The target is UPF0235 protein C4K48_09130 from a Thorarchaeota archaeon, and the binder is an antibody Fv made of a heavy chain (HC) and a light chain (LC). All structures and outcomes here are computed; none has been measured in an experiment.

Target sequence: MEAVDILIDMSEKSIWENERGTFIKVIVRPNSRSKEFVSEMTPEAVHLNLTGPAREGKANTELVKRMAKTLGVTTGTITMVAGHRSREKTLLVTDITREVVIQKLSEAI

Starting design: VH: QVQLVQSGAEVKKPGASVKVSCKASGYTFTDYEIHWVRQAPGQGLEWMGNILIKWNYSNYAEKFKNRVTMTRDTSISTAYMELSRLRSDDTAVYYCARDDEDKPAAYWGQGTLVTVSS VL: DIVMTQSPLSLPVTPGEPASISCRSSQNVLGLDGVTYLEWYLQKPGQSPQLLIYKASERASGVPDRFSGSGSGTDFTLKISRVEAEDVGVYYCFQSREPPYTFGQGTKVEIK

The two are predicted to dock like this:
Amino acid sequence: MEAVDILIDMSEKSIWENERGTFIKVIVRPNSRSKEFVSEMTPEAVHLNLTGPAREGKANTELVKRMAKTLGVTTGTITMVAGHRSREKTLLVTDITREVVIQKLSEAI
Amino acid sequence: QVQLVQSGAEVKKPGASVKVSCKASGYTFTDYEIHWVRQAPGQGLEWMGNILIKWNYSNYAEKFKNRVTMTRDTSISTAYMELSRLRSDDTAVYYCARDDEDKPAAYWGQGTLVTVSS
Amino acid sequence: DIVMTQSPLSLPVTPGEPASISCRSSQNVLGLDGVTYLEWYLQKPGQSPQLLIYKASERASGVPDRFSGSGSGTDFTLKISRVEAEDVGVYYCFQSREPPYTFGQGTKVEIK
Repeated sequence: MEAVDILIDMSEKSIWENERGTFIKVIVRPNSRSKEFVSEMTPEAVHLNLTGPAREGKANTELVKRMAKTLGVTTGTITMVAGHRSREKTLLVTDITREVVIQKLSEAI
Repeated sequence: QVQLVQSGAEVKKPGASVKVSCKASGYTFTDYEIHWVRQAPGQGLEWMGNILIKWNYSNYAEKFKNRVTMTRDTSISTAYMELSRLRSDDTAVYYCARDDEDKPAAYWGQGTLVTVSS
Repeated sequence: DIVMTQSPLSLPVTPGEPASISCRSSQNVLGLDGVTYLEWYLQKPGQSPQLLIYKASERASGVPDRFSGSGSGTDFTLKISRVEAEDVGVYYCFQSREPPYTFGQGTKVEIK
């Protein structure tokens, strides 16, 4: 049994898919000294480190840019659908499946 | 200073549509979200939906999602709420409001009275 | 959807005395980030609503310290330590934990 298969089962609340694309619940840690973008995947959320401040649009811009790179998609496929001003956010990514999202995020840990 | 200035009062017939505008100033329009909240005469506040301006993504309360559209024009820093197939119980004051960091709906427009009568 | 339930819905008060308003949410409004997404608004007669409390207990800028919020999980309270005449109006709790966001029914505070 592969670790990815376990993460698929455990990510039911944090990563889901419908006809519009794949949704990702994330918790961002701003002003992080960590160089790792994806720090942890839990059943409820994907935990992310950002270098920029949580306030102002910089953290959201960094989040979208680094998520696009990690998933191998363009920034234009990523939409923030909730949590614009909070550390708990929801992203919508088009043209990618839930299983591929989980695989690419787990590989980035 | 943050300001949200809404369009003027409107009188409509049942079955028509109304489009309320909310012009923002004093901040970078695309950095924030706009909520739409209504209040029927003598009633409480009712959240209708919001729009995340940068991403042009809207969330609607279930009650309204088949009749409401929230849009924006970033070139003139203006958000819009359009409610279709109006009925008399849509008579209300309609507010726009902007978030502020961890505080949703921290700044409010002056309200727009929409009266629906035959 | 998260349902917000206030009590009482009407609260006549004597100036100088304390007032207390309860708000209960149908689901926990504590975010995964540790923030409680619970706000209180006051709508004075003839005015737009104004933010009083956010994160359950933090006063918004310019709000007097006689206003305090408390609670966690699903049970929240707004207290006014000594009600003043300018405090009359309708108080609403609001959850901003997840869309669709929702208000409580409102509590009308008036001088008796």

Residues are numbered sequentially along each chain. In the starting model, CDR-H2 lies over a target strand: HC Leu52, Trp55 and Tyr57 cover Thr79, Met80 and Val81, with Leu52 also reaching His84. HC Asn59 hydrogen-bonds to the backbone of Val81, and HC Lys54 to Thr61 on a helix. The backbone of HC Asp31, in CDR-H1, hydrogen-bonds to His84. In CDR-H3, HC Asp99 rests against Arg85 and HC Glu101 forms a salt bridge with Arg55.

The light chain holds the other side. LC Leu32 packs against Ile27, Glu44 and Glu88, and its backbone hydrogen-bonds to Glu88. LC Asp33 lies against Arg87 but close to the like-charged Glu88, LC Tyr37 touches Ser86, and LC Arg97 pairs with Glu88 despite having Lys25 nearby. This design is the first parent sequence.

## Trial 1: HC T30K/L52F and LC D33Y

The replacements are T30K in CDR-H1, L52F in CDR-H2 and D33Y in CDR-L1. Together they are expected to make a much weaker binder, and the parent sequence stays. In the parent, HC Thr30 only grazes His84, while HC Leu52 packs against Met80, Val81 and His84, and LC Asp33 lies against Arg87. The variant has no reliably predicted placement, so its new contacts cannot be read. One plausible factor is that Tyr33 gives up a negative charge beside Arg87, but the three replacements are not separated.

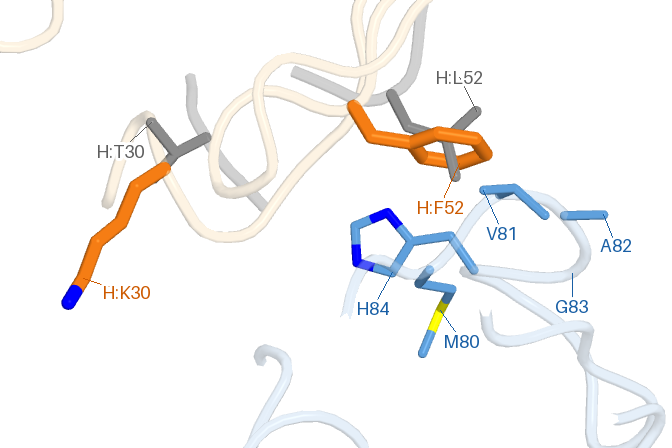
HC L52F and T30K near target residues Met80, Val81 and His84, with the old side chains in gray, the new ones in orange and the target's residues in blue. Each close-up shows one of several predicted models, with close polar atoms joined by dashes; a bond that most other predictions lack is treated as absent in the text.

## Trial 2: HC L52G and LC D33K/Y37L

Here HC Leu52 becomes Gly, LC Asp33 becomes Lys and LC Tyr37 becomes Leu. Predicted binding is strongly reduced, so none of the three is carried forward. Again the variant's placement is uncertain. What is at stake is HC Leu52's packing on Met80, Val81 and His84, LC Asp33's contact with Arg87 and LC Tyr37's contact with Ser86. Gly has no side chain with which to cover the strand, which probably contributes, though the trial cannot show how much.

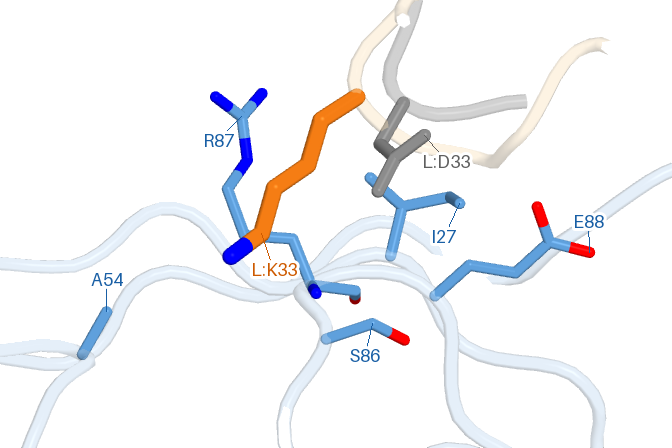
LC D33K, with the variant laid onto the earlier design's pose, near target residues Ser86, Arg87 and Glu88.

## Trial 3: HC L52F/N59I and LC L32H

This trial combines L52F and N59I in CDR-H2 with L32H in CDR-L1. The result is expected to be a far weaker binder, and the parent sequence is kept. In the parent, HC Asn59 hydrogen-bonds to the backbone of Val81, and LC Leu32 packs on Ile27, Glu44 and Glu88. Neither contact can be confirmed in the variant, whose position on the target is not dependable. Ile59 has no polar side-chain group to replace Asn's hydrogen bond, a likely part of the loss.

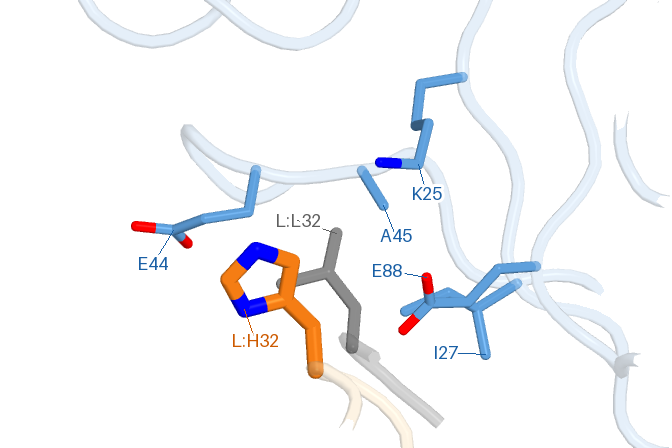
LC L32H near target residues Ile27, Glu44 and Glu88.

## Trial 4: HC Y32R/W55Y/D99E

All three replacements are in the heavy chain: Y32R in CDR-H1, W55Y in CDR-H2 and D99E in CDR-H3. Predicted binding drops sharply, and the parent sequence stands. The contacts do not explain this. Tyr55 still packs on Thr79 and Met80, Glu99 still lies against Arg85 and even gains a salt bridge with it, and Arg32 makes only slight contact with Glu56 and His84. Tyr's smaller aromatic surface may cost something at position 55, but that is only an inference.

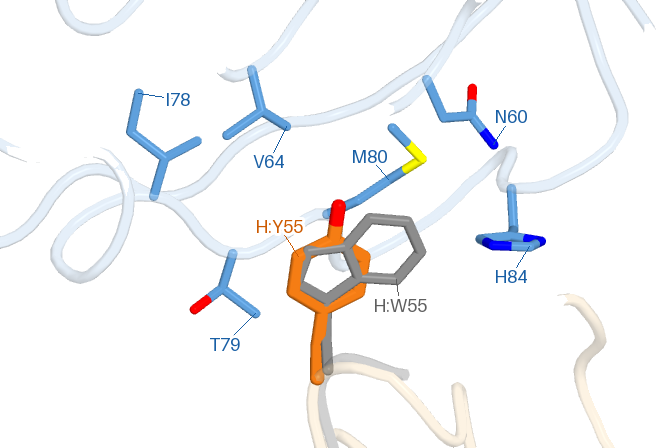
HC W55Y near target residues Thr79 and Met80.

## Trial 5: HC D31I/K54R and LC V29L

HC Asp31 becomes Ile, HC Lys54 becomes Arg and LC Val29 becomes Leu. This variant is expected to be a stronger binder, so all three replacements enter the parent sequence. Ile31 now packs against Glu56 while its backbone keeps the hydrogen bond to His84. Arg54 retains the hydrogen bond to Thr61, and residue 29 of the light chain has no steady target contact before or after. Ile's extra nonpolar surface is the one visible gain, but the trial does not isolate its effect.

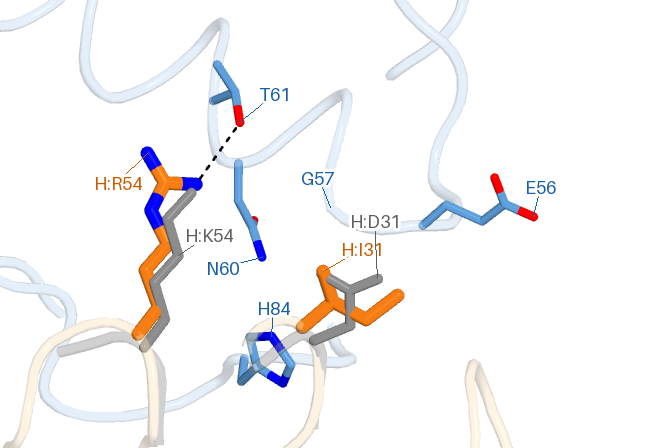
HC D31I and K54R near target residues Glu56, Thr61 and His84.

## Trial 6: HC N59F and LC D33Y

The pair is N59F in CDR-H2 and D33Y in CDR-L1. Predicted binding is greatly reduced, and the parent sequence is unchanged. HC Asn59 had bonded to the backbone of Val81, and LC Asp33 had rested against Arg87. The model does not place the variant with confidence, so the fate of both contacts is unclear. Phe59 cannot supply a side-chain hydrogen bond, which may explain part of the loss.

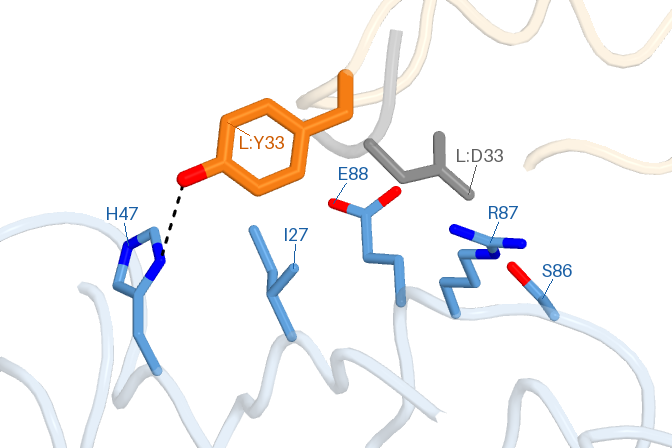
LC D33Y near target residues Ser86, Arg87 and Glu88.

## Trial 7: HC W55V/P104W

HC Trp55 is replaced by Val, and HC Pro104, in CDR-H3, by Trp. The variant is expected to be a much weaker binder and is not adopted. In the parent, Trp55 covers Asn60, Thr79 and Met80, while Pro104 touches Arg85. No trustworthy arrangement is predicted after the change. Val is far smaller than Trp and not aromatic, so it probably leaves some of that surface uncovered; the effect of Trp104 remains unknown.

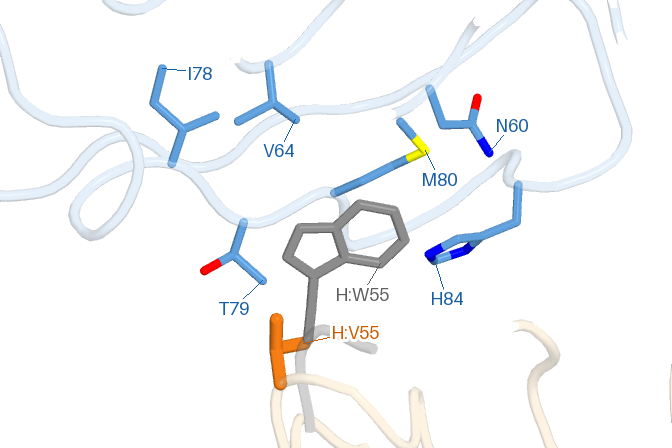
HC W55V near target residues Asn60, Thr79 and Met80.

## Trial 8: HC E33P/R54Y and LC Y37S

The replacements are E33P in CDR-H1, R54Y in CDR-H2 and Y37S in CDR-L1. Predicted binding is about the same, so the parent sequence is retained. Pro33 packs against His84, where Glu33 made only slight contact, and the backbone of LC Asp33 gains a hydrogen bond to Arg87. Against this, Tyr54 loses the hydrogen bond to Thr61, and Ser37 loses Tyr's contact with Ser86. These gains and losses may offset each other.

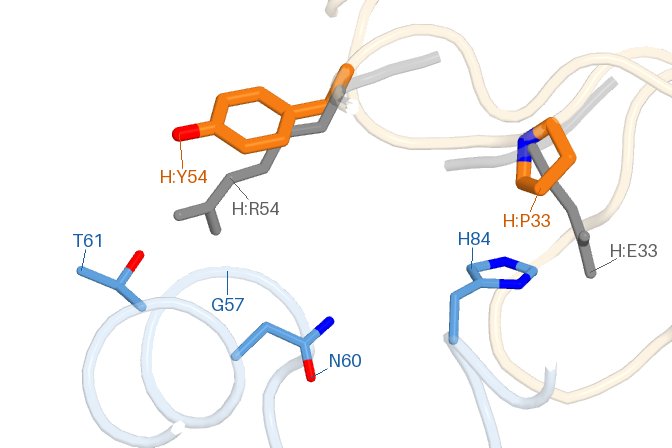
HC E33P and R54Y near target residues Thr61 and His84.

## Trial 9: HC K103D and LC L32Y/R97Y

K103D falls in CDR-H3, L32Y in CDR-L1 and R97Y in CDR-L3. Predicted binding falls steeply, leaving the parent sequence as it was. HC Lys103 had made only slight contact with Arg85. The light chain had more to lose: Leu32's packing on Ile27, Glu44 and Glu88, and Arg97's salt bridge with Glu88. The variant's placement is unreliable, but uncharged Tyr97 cannot form that salt bridge, a probable contribution to the result.

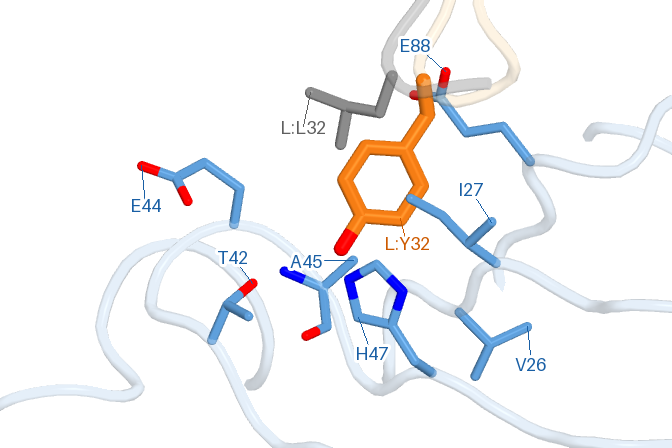
LC L32Y, with the variant laid onto the earlier design's pose, near target residues Ile27, Glu44 and Glu88.

## Trial 10: HC L52I/K103R

HC Leu52 becomes Ile and HC Lys103 becomes Arg. Predicted binding is essentially unchanged, and the parent sequence remains in place. Leu52 packs on Met80 and Val81 in this parent; Ile52 packs on Val81 and His84 instead. Position 103 still only grazes Arg85, and HC Trp55 gains a hydrogen bond to the backbone of Ile78. Both replacements preserve the general character of the side chain, which fits the small net effect.

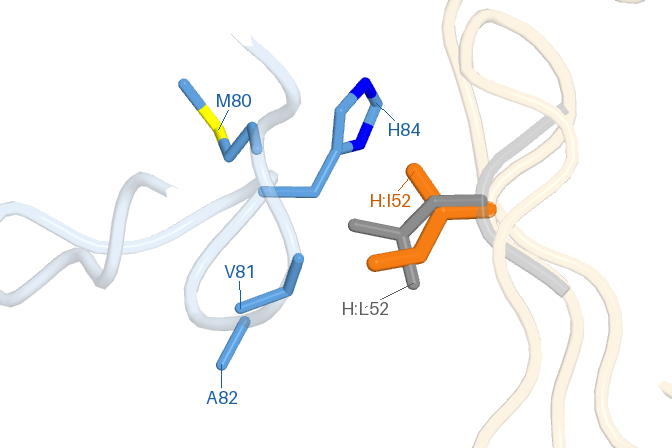
HC L52I near target residues Met80, Val81 and His84.

## Trial 11: HC D102G and LC P99F

HC Asp102, in CDR-H3, becomes Gly, and LC Pro99, in CDR-L3, becomes Phe. The pair is expected to be a stronger binder, and both replacements join the parent sequence. LC Pro99 had no steady contact with the target, whereas Phe99 packs against Ala82. HC residue 102 makes only slight contact with Arg85 either way. The new nonpolar contact from Phe99 is the likelier source of the gain, though the pair is not separated.

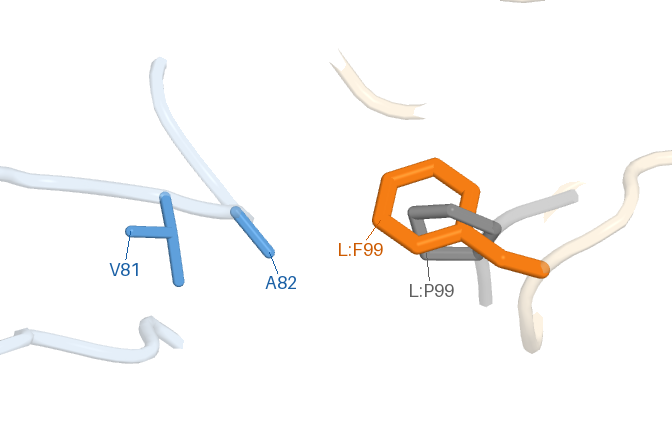
LC P99F near target residues Val81 and Ala82.

## Trial 12: HC F29S/G102D/K103E

The replacements are F29S in CDR-H1 and G102D/K103E in CDR-H3, with G102D restoring the starting residue. Predicted binding is improved, and all three are carried forward. Position 29 has no steady target contact, and Asp102 and Glu103 touch Arg85 only slightly. Elsewhere, HC Glu33 now packs on His84, HC Asp99 hydrogen-bonds to His84, and the backbone of LC Asp33 hydrogen-bonds to Arg87; the backbone bond from HC Ile31 to His84 is lost. Added negative charge near Arg85 may help, but the trio hides each share.

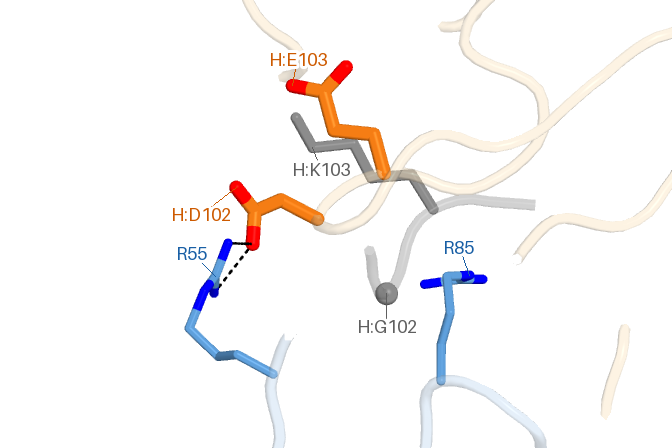
HC G102D and K103E near target residues Arg55 and Arg85, with the old binder laid onto the new pose.

## Trial 13: HC L52F and LC Y37F/R97K

This trial joins L52F in the heavy chain to Y37F and R97K in the light chain. The variant is expected to be a far weaker binder, so the parent sequence holds. HC Leu52 packs on Met80, Val81, Ala82 and His84 in the parent, LC Tyr37 only skims Ser86 and Glu88, and LC Arg97 pairs with Glu88. None of these can be traced in the variant, which lacks a dependable placement. Phe's greater bulk may not fit where Leu52 sits. Lys97 keeps the positive charge, so charge alone does not explain the loss.

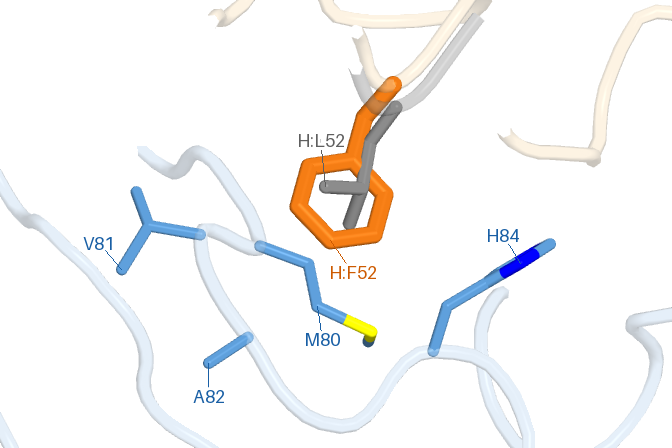
HC L52F near target residues Met80, Val81, Ala82 and His84.

## Trial 14: HC I31V/R54Y/Y57D

HC Ile31 becomes Val, Arg54 becomes Tyr and Tyr57 becomes Asp. Predicted binding is severely reduced, and nothing is carried forward. The parent has Ile31 against Glu56, Arg54 bonded to Thr61, and Tyr57 packed on Thr79 and Val81 with a hydrogen bond to Arg20. The variant's contacts cannot be read with confidence. Asp57 is small and charged, so it is probably a poor substitute for Tyr's packing on Val81.

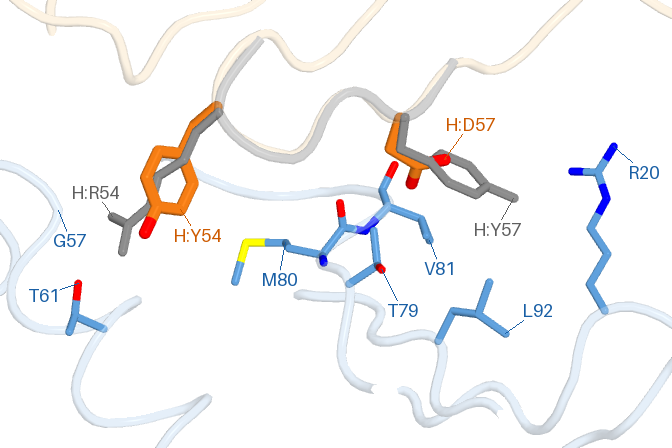
HC Y57D and R54Y, with the variant laid onto the earlier design's pose, near target residues Arg20, Thr61, Thr79 and Val81.

## Trial 15: HC I31D/R54K/A105M

Two replacements, I31D and R54K, restore starting residues; the third, A105M, is in CDR-H3. Predicted binding is more or less unchanged, and the parent sequence is kept. Asp31 gives up the packing on Glu56 for slight contacts with Gly57, Asn60, His84 and Arg85. Lys54 only grazes Thr61, Met105 finds no steady contact, and HC Leu52 no longer packs on His84. Lys54 does preserve Arg's positive charge, but the contacts do not fully explain why the net effect is so small.

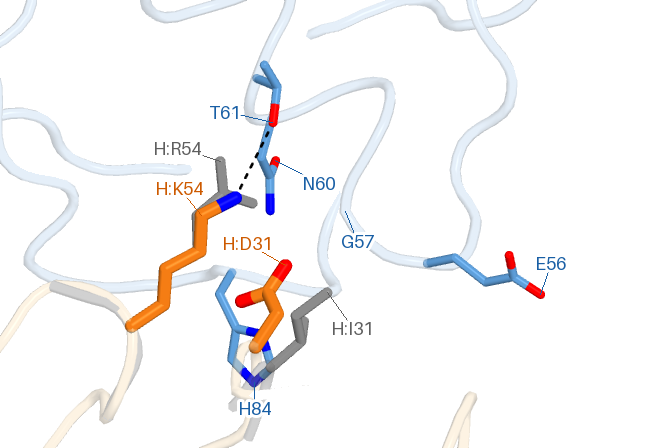
HC I31D and R54K near target residues Glu56, Thr61 and His84.

## Trial 16: HC E33D/N59R

The pair is E33D in CDR-H1 and N59R in CDR-H2. It is expected to be a much weaker binder, and the parent sequence remains. Arg59 keeps the hydrogen bond to the backbone of Val81, so that bond alone is not enough. Asp33 only brushes His84. Around them, HC Leu52 loses Met80, HC Asp99 loses its hydrogen bond to His84, and LC Phe99 loses Ala82, while LC Asp33 gains a hydrogen bond to Ser86. Arg's larger, charged side chain may disturb the neighboring packing.

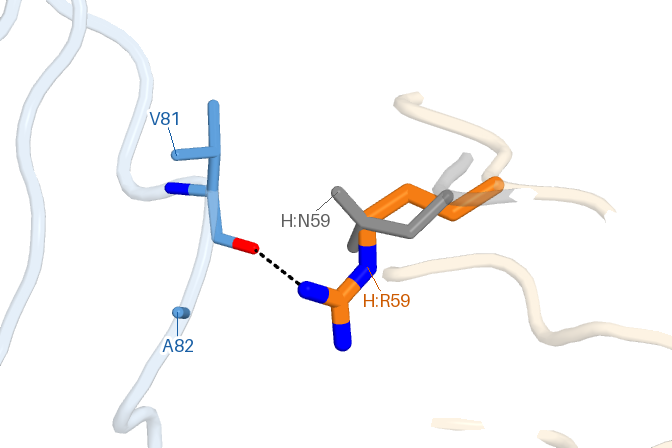
HC N59R near target residues Val81 and Ala82.

## Trial 17: HC L52F/Y57F/D100S

The replacements are L52F and Y57F in CDR-H2 and D100S in CDR-H3. Predicted binding is reduced, plainly but not drastically, and the parent sequence stays. Phe52 keeps Val81, Ala82 and His84 but loses Met80. Phe57 still packs on Thr79 and Val81, and now on Arg20, but without Tyr's hydroxyl it cannot keep the side-chain hydrogen bond to Arg20, a likely cost. Ser100, like Asp100, barely meets Arg85, and LC Asp33 gains a hydrogen bond to Ser86.

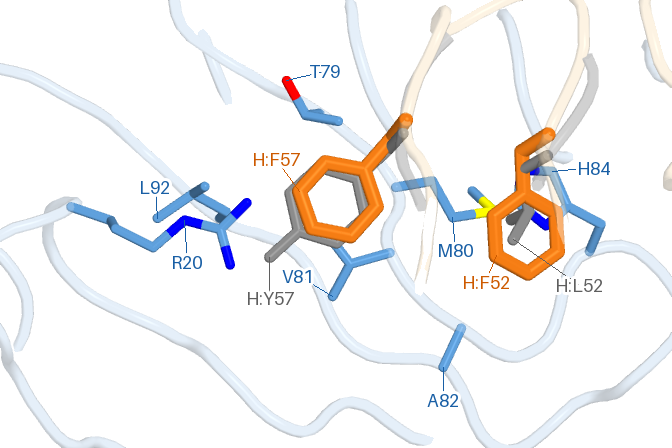
HC Y57F and L52F near target residues Arg20, Thr79, Met80, Val81 and His84.

## The resulting design

The overall best is the sequence adopted in trial 12. It differs from the starting design by HC F29S/D31I/K54R/K103E and LC V29L/P99F, and is expected to be a much stronger binder than the start.

Final design: VH: QVQLVQSGAEVKKPGASVKVSCKASGYTSTIYEIHWVRQAPGQGLEWMGNILIRWNYSNYAEKFKNRVTMTRDTSISTAYMELSRLRSDDTAVYYCARDDEDEPAAYWGQGTLVTVSS VL: DIVMTQSPLSLPVTPGEPASISCRSSQNLLGLDGVTYLEWYLQKPGQSPQLLIYKASERASGVPDRFSGSGSGTDFTLKISRVEAEDVGVYYCFQSREFPYTFGQGTKVEIK

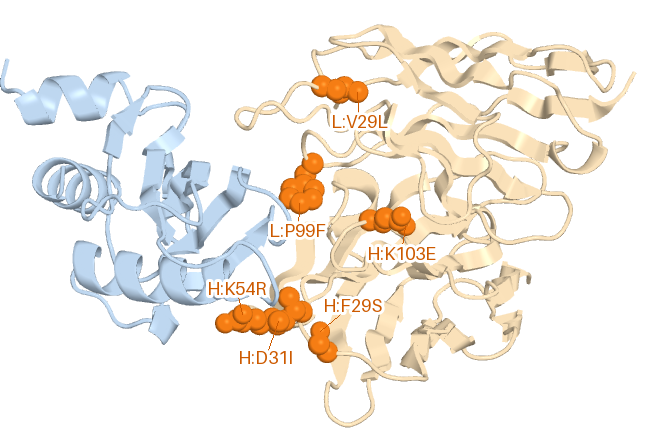
The whole final complex, with the target in pale blue, the binder in pale orange and the side chains that differ from the start as orange spheres.

## What this target wants from a binder

The predictions favor a CDR-H2 that covers the strand from Thr79 to Ala82 with nonpolar and aromatic side chains. At HC 52, Leu or Ile looks suitable; Phe and Gly appear only in losing combinations. HC 55 favors Trp, since variants with Tyr or Val both fall sharply. HC 57 favors Tyr, which combines packing with a hydrogen bond to Arg20. HC 59 favors Asn: variants with Ile, Phe or Arg all lose heavily, even though Arg keeps the bond to Val81.

On the light chain, the predictions favor Leu at 32 against Ile27, Asp at 33 beside Arg87, and Arg at 97 paired with Glu88. Every replacement tried at these three positions belongs to a much weaker variant, though never alone. Phe at LC 99 adds useful nonpolar contact with Ala82.

Near Arg85, acidic CDR-H3 residues seem suitable, especially HC Asp99. The evidence at HC 103 is mixed, because Glu appears in an improved variant and Asp in a much weaker one. HC 31 and 54 look more forgiving: returning them to Asp and Lys changes little. Ser at LC 37 is also tolerated in one combination.

The main things to avoid are shrinking the aromatic residues of CDR-H2, putting bulk at HC 52 or 59, and removing the charges at LC 33 and 97. Because every trial combines replacements, testing these positions one at a time would be the most informative next step.